# Mutating a minibinder against a DUF488 protein

The target is a DUF488 domain-containing protein from Bacilli.

Target sequence: MAIKVKRIYDDKAEDDGVRVLVDRVWPRGISKENANLDEWLKNIGPTKELREWFNHDADKFEDFKKKYIKELENNDEQNEELKTLEGMVKDARKDVIILFGAKDEKHNQAVVLQSYLKDQGYK

Starting binder sequence: YNFDPGDLYQAYYFFNNLDPTIEEGTEVYEQFRQAVLDDPALDADLKRDNLEEIEETFQKWLARKLQ

In silico complex, binder last:
Amino acid sequence: MAIKVKRIYDDKAEDDGVRVLVDRVWPRGISKENANLDEWLKNIGPTKELREWFNHDADKFEDFKKKYIKELENNDEQNEELKTLEGMVKDARKDVIILFGAKDEKHNQAVVLQSYLKDQGYK
Amino acid sequence: YNFDPGDLYQAYYFFNNLDPTIEEGTEVYEQFRQAVLDDPALDADLKRDNLEEIEETFQKWLARKLQ
Repeated sequence: MAIKVKRIYDDKAEDDGVRVLVDRVWPRGISKENANLDEWLKNIGPTKELREWFNHDADKFEDFKKKYIKELENNDEQNEELKTLEGMVKDARKDVIILFGAKDEKHNQAVVLQSYLKDQGYK
Repeated sequence: YNFDPGDLYQAYYFFNNLDPTIEEGTEVYEQFRQAVLDDPALDADLKRDNLEEIEETFQKWLARKLQ
């Protein structure tokens, strides 16, 4: 049982367990039925201001990570959704798949969430 | 402009990093809006959510442009 990150556009694997989307905006071309989500944690995502500042700029990723973690810890709405995700990971009997839409699989909010949860002692 | 109007991230990029004229910005906004409306995978609630997002982005940019 592990915390994994995966593009929502990748095929669902047989061993996908709990599937959680962490994008604030619903990705194009995917119906709710085909997404097969256990949860859409829309409000766990970075704020609009942070997304606009980051602009998927890989050079900004280390600063983005720090800013996003600050948001997660200090913004009540984001923190509430973070606690929900932590509970899902704590209770999961299968892998937890954190889904995102971005093409850059290395520099996105899902990667930050995975790293954060591992640092907190989850899988 | 050469972008994927179905990708709302490109809308954020366009309005926050490029300096379009009002005519160009309006034209691009319409393309993003139409792509959401035409997406057969989205139900009405998802279309409404995504239209609100692009509308907010456009209006914030327009306010900056008009000041």

Every structure and every effect on binding described here is a computer prediction rather than a measurement.

## 1. N50H

What happens when histidine replaces Asn50 in the binder's third helix?

Result: Predicted affinity increases greatly. Asn50 hydrogen-bonds to the backbone of target Trp26; histidine keeps that bond and also lays its ring against target Val25 and Arg28. The arginine changes partners, losing its salt bridge to binder Asp4 but gaining one to Asp39 and a hydrogen bond to the backbone of Ala35. This fuller enclosure probably outweighs a lost bond between binder Asn17 and target Asn55. The mutant becomes the parent sequence.

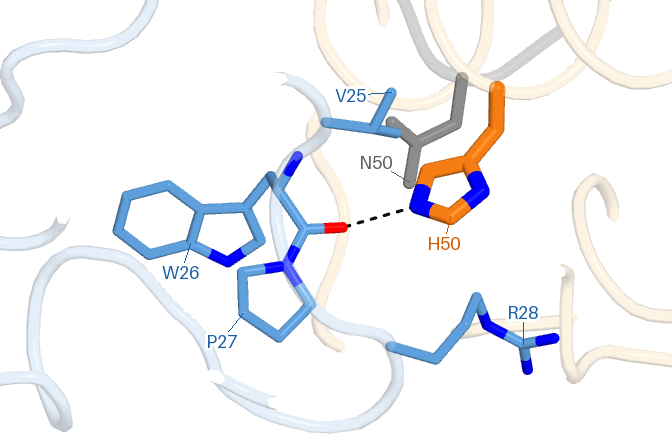
N50H, with the old side chain in gray, the new one in orange, and target Val25, Trp26, Pro27 and Arg28 in blue. Dashes in these pictures mark polar contacts in a single prediction; the description keeps to bonds found in a majority of the models.

## 2. E53I

How does isoleucine do in place of binder Glu53, a turn further along the helix?

Result: Computed binding goes down sharply. Glu53 touches target Val25 and forms salt bridges with Lys48 and Arg51. Isoleucine retains only the valine contact, the binder shifts on the target, and the bridge from binder Asp49 to target Lys42 is among the further losses. The carboxylate appears to anchor this helix, and the parent sequence keeps it.

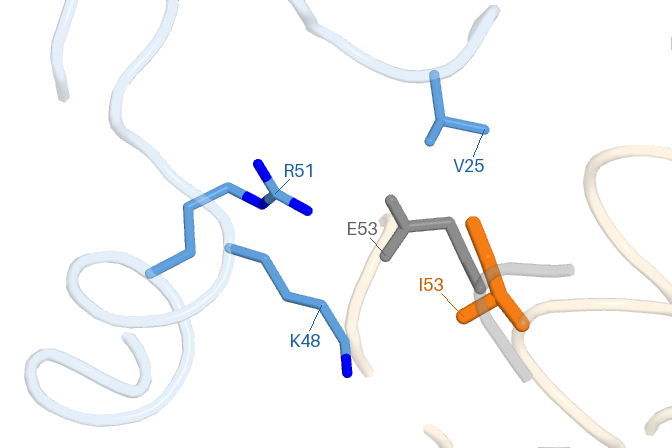
E53I beside target Val25, Lys48 and Arg51.

## 3. D43P

What if Asp43, in the binder loop before the third helix, becomes proline?

Result: The mutation is predicted to be very harmful and is dropped. Asp43 pairs with target Lys32, whereas proline has no charge and makes no lasting contact. Proline also restricts the backbone, so an altered loop may add to the cost of the missing salt bridge.

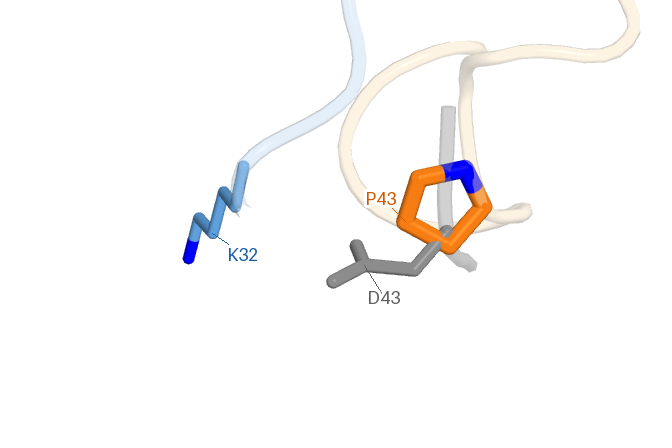
D43P with target Lys32.

## 4. D45E

Does it matter whether binder position 45, early in the third helix, holds aspartate or glutamate?

Result: Predicted affinity is about unchanged. Asp45 has no stable partner on the target, and the longer glutamate only grazes target Lys32. With the charge conserved and so little contact, there seems to be little to gain or lose. The parent sequence keeps Asp45.

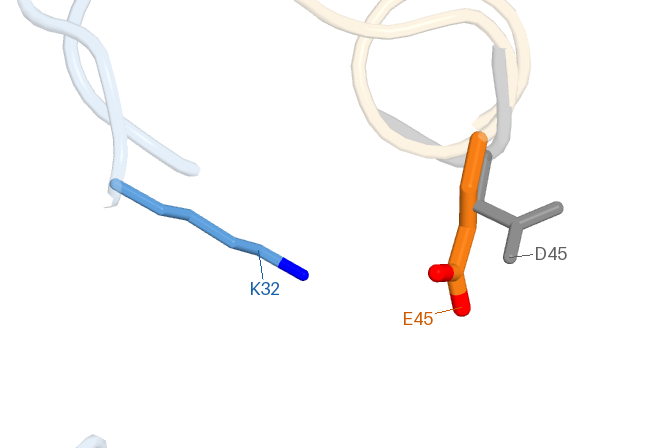
D45E near target Lys32.

## 5. N16H

What does histidine do in place of Asn16, in the binder's first helix?

Result: It is expected to hurt binding and is not kept. Asn16 only brushes target Glu52, while histidine rests against it. Elsewhere, binder Tyr9 and Glu56 gain interactions, but the backbone of binder Gly6 loses a hydrogen bond to target Arg28. That loss may contribute, though the contacts give no clear explanation.

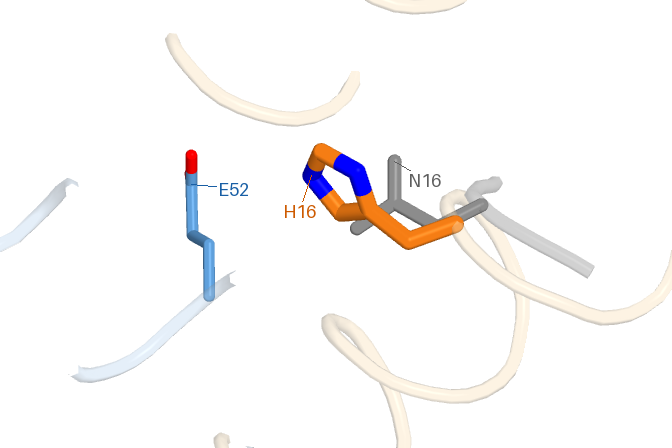
N16H next to target Glu52.

## 6. D43R

What follows from reversing the charge of binder Asp43 with arginine?

Result: Predicted affinity decreases steeply, and Asp43 stays. The mutant cannot be placed reliably on the target, so its contacts are unknown. Arginine would plausibly repel target Lys32, the aspartate's partner. Since proline also does badly here, loss of that salt bridge is the simplest shared explanation.

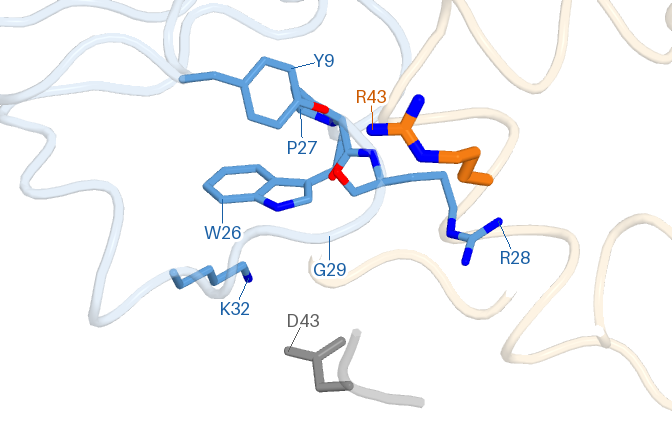
D43R laid onto the parent sequence's pose, with target residues including Trp26, Arg28 and Lys32.

## 7. E53H

How does histidine compare with glutamate at binder position 53?

Result: Computed binding falls a long way. Like isoleucine, histidine holds on to target Val25 but gives up the salt bridges to Lys48 and Arg51. A hydrophobic and a polar replacement now fare alike, suggesting that this site needs negative charge. Glu53 remains.

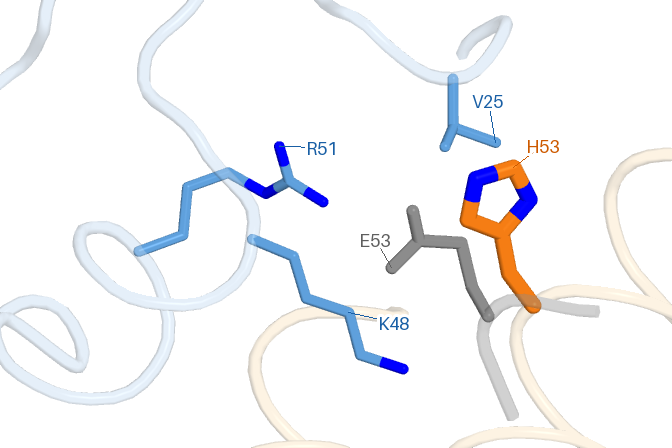
E53H with target Val25, Lys48 and Arg51.

## 8. N16G

What if glycine removes the side chain of binder Asn16 altogether?

Result: This is predicted to be harmful, so the parent sequence stands. The faint contact with target Glu52 disappears. Binder Tyr9, Tyr12 and Tyr13 gain packing on target Arg51 or Asn55, but the bond from binder Gly6 to target Arg28 is lost, as with N16H. That shared loss may matter, and glycine may also loosen the helix.

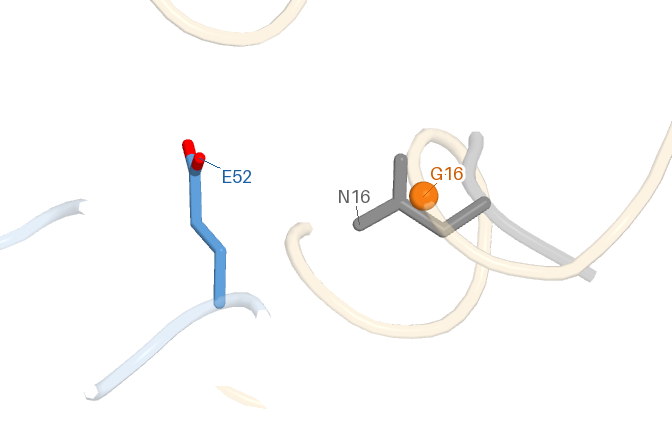
N16G beside target Glu52.

## 9. V36E

What is the effect of glutamate in place of Val36, in the binder's second helix?

Result: Predicted affinity decreases greatly, and the valine is retained. Val36 makes only glancing contact with target Arg28. Glutamate might seem a natural partner for that arginine, yet it forms no persistent contact. The interface does not explain so large a drop; perhaps the valine supports the binder's own hydrophobic packing.

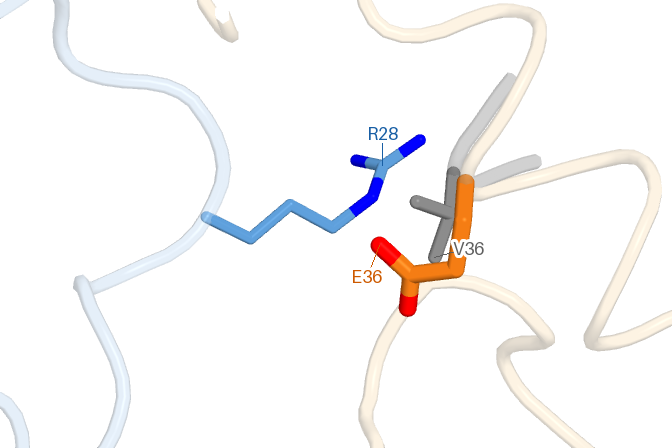
V36E near target Arg28.

## 10. D7E

What comes of lengthening Asp7, just before the binder's first helix, to glutamate?

Result: Computed binding goes down. Asp7 has no regular target contact, and glutamate just reaches target Arg28. Binder Leu42 gains packing against that arginine, while the backbone bond from Gly6 is lost. The longer acid may disturb the arrangement around Arg28, and it is not carried forward.

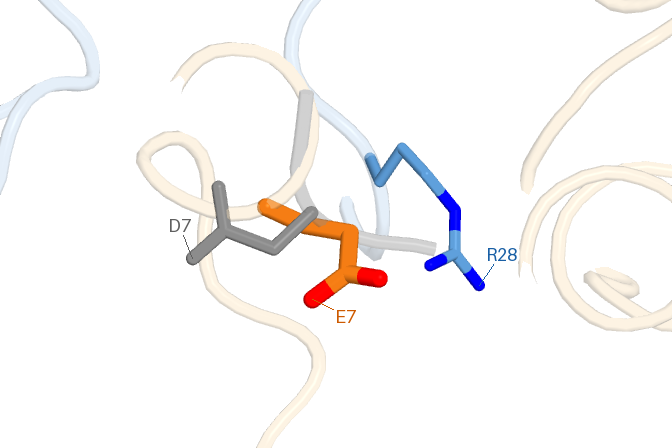
D7E with target Arg28.

## 11. E56Y

How does tyrosine fare in place of Glu56, in the binder's third helix?

Result: The mutation is expected to hurt binding and is set aside. Tyrosine preserves the packing on target Lys48 and adds packing and a hydrogen bond with Glu52. However, Lys48 loses its salt bridge and backbone hydrogen bond with binder Glu53, and its bond to binder Thr57. The new contacts apparently cannot pay for that network.

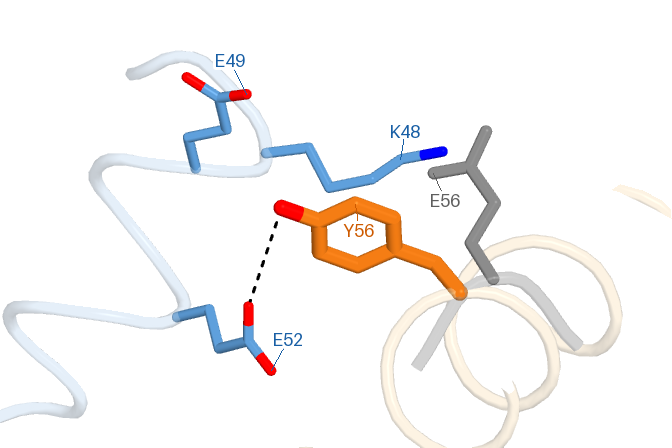
E56Y among target Lys48, Glu49 and Glu52.

## 12. D49L

What happens when leucine takes the place of Asp49, on the same binder helix?

Result: Predicted affinity decreases. A salt bridge to target Lys42 gives way to marginal contacts with Trp40 and Lys42. Leucine probably buries too little surface to make up for the lost charge pair, and the parent sequence keeps Asp49.

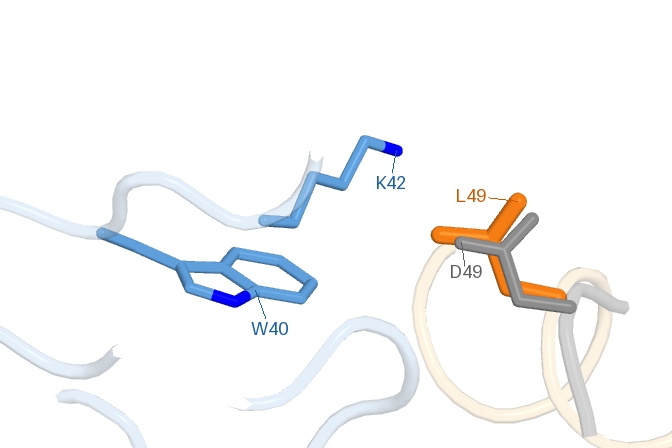
D49L beside target Trp40 and Lys42.

## 13. L46E

What if binder Leu46, one helical turn earlier, becomes glutamate?

Result: The exchange is predicted to be harmful. Leucine nestles against target Trp26, Lys32 and Trp40. Glutamate still touches Trp26 and forms a salt bridge with Lys32, but loses Trp40. Despite further contacts gained elsewhere, a site flanked by two tryptophans seems to prefer a hydrophobic side chain. Leu46 stays.

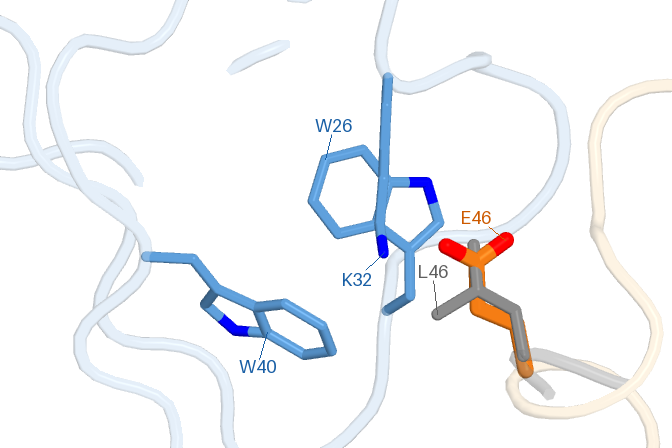
L46E with target Trp26, Lys32 and Trp40.

## 14. G6N

What does asparagine do in place of Gly6, in the binder's opening loop?

Result: Computed binding goes up. Glycine bonds to target Arg28 only through its backbone, whereas asparagine both hydrogen-bonds to the arginine and packs against it. The glycine's bond vanishes in several earlier mutants, so a side chain may give a steadier hold. Binder Tyr9 also gains contact with target Arg51. The parent sequence now carries N50H+G6N.

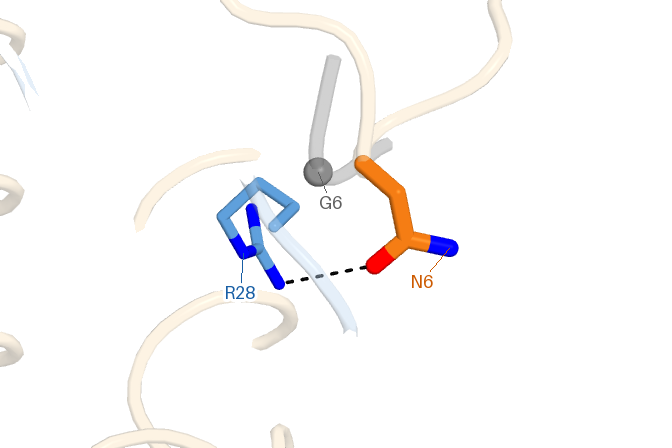
G6N next to target Arg28.

## 15. L42E

How does the binder respond to glutamate at Leu42, in the loop before its third helix?

Result: Predicted affinity drops sharply, and the mutation is discarded. Leu42 only lightly touches target Trp26, Pro27 and Arg28, yet the mutant has no dependable binding pose. Such slight contacts do not account for this. The leucine may help shape the loop that presents binder Asp39 and Asp43.

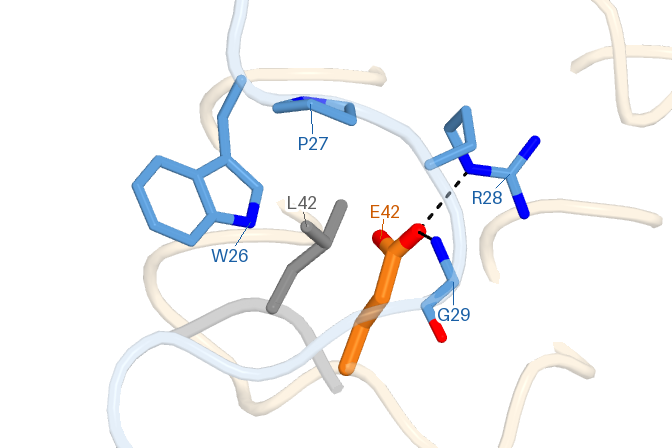
L42E with target Trp26, Pro27, Arg28 and Gly29.

## 16. H50N

With Asn6 in place, what happens if binder His50 returns to asparagine?

Result: The reversal is expected to hurt binding badly. The hydrogen bond to the backbone of target Trp26 survives, but packing on Val25 and Arg28 is gone, and binder Tyr9 and Asn16 lose interactions too. Because both residues make the backbone bond, the ring's packing is the likely source of histidine's advantage. His50 is kept.

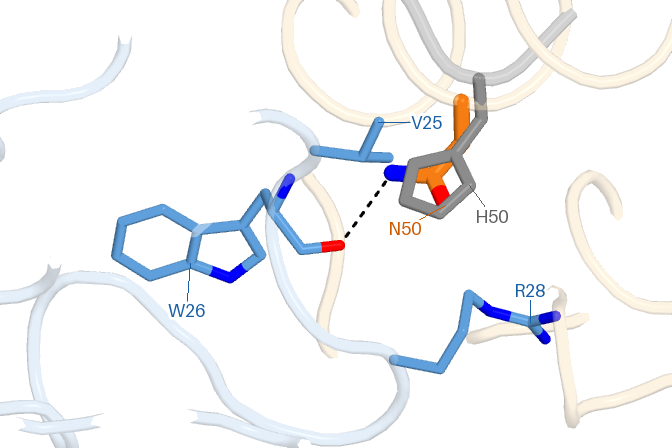
H50N beside target Val25, Trp26 and Arg28.

## 17. Y12Q

What is the effect of glutamine in place of Tyr12, in the binder's first helix?

Result: Computed binding goes down by a wide margin, so Tyr12 remains. Either residue lies against target Glu52, but with glutamine, binder Tyr9 loses its hold on target Asn55 and binder Asn16 loses its hydrogen bond to Glu52. A new bridge from binder Asp4 to target Lys103 does not compensate. The aromatic ring may help seat the whole helix.

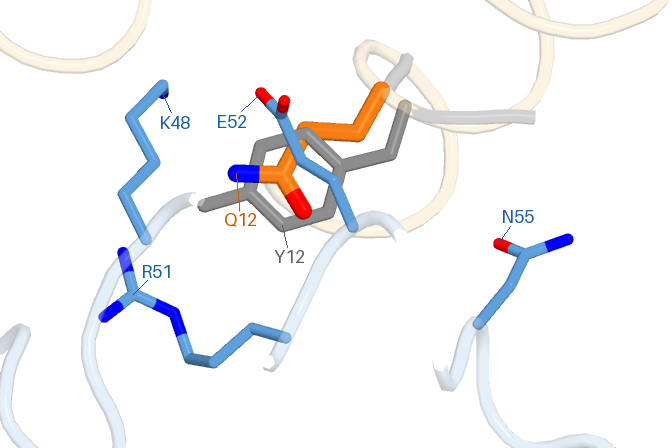
Y12Q among target Lys48, Arg51, Glu52 and Asn55.

## Which design comes out best?

The best design carries G6N+N50H, and its predicted binding is far better than that of the starting binder, with a confidently modelled interface.

Final binder sequence: YNFDPNDLYQAYYFFNNLDPTIEEGTEVYEQFRQAVLDDPALDADLKRDHLEEIEETFQKWLARKLQ

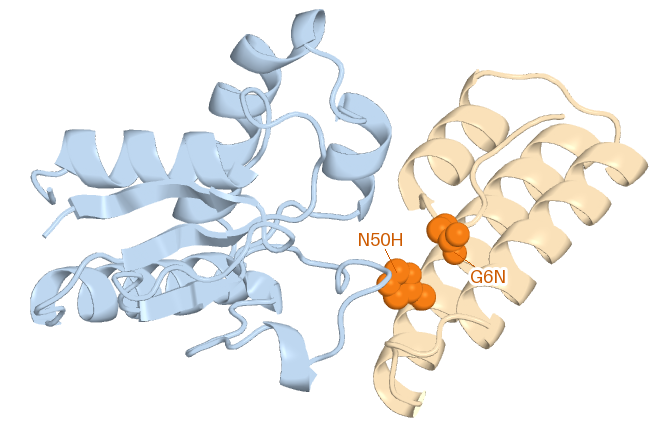
The final complex, with the target in pale blue, the binder in pale orange and the side chains of G6N+N50H as orange spheres.

## What does this target want from a binder?

The predictions favor a binder that surrounds the target loop from Val25 to Ser31, especially Arg28. Binder position 50 does best with histidine, which both packs and hydrogen-bonds, and position 6 with a small polar side chain, asparagine. Binder Leu8, Ala35, Asp39 and Ala41 complete the contacts with this loop.

They also favor acids opposite the target's basic residues: binder Asp43 at Lys32, Asp49 at Lys42, and Glu53 at Lys48 and Arg51, supported by binder Glu56 and Thr57. Hydrophobic Leu46 suits target Trp26 and Trp40. On the binder's first helix, aromatic Tyr12 and polar Asn16 are preferred opposite target Glu52, with binder Tyr9 lying against target Arg51, Asn55 and His56.

The predictions argue against removing those salt bridges, against putting glutamate at binder Val36, Leu42 or Leu46, and against lengthening Asp7. They also disfavor gaining a local contact at the expense of an existing network, as tyrosine does at position 56. Even a residue that scarcely meets the target can matter greatly to computed binding.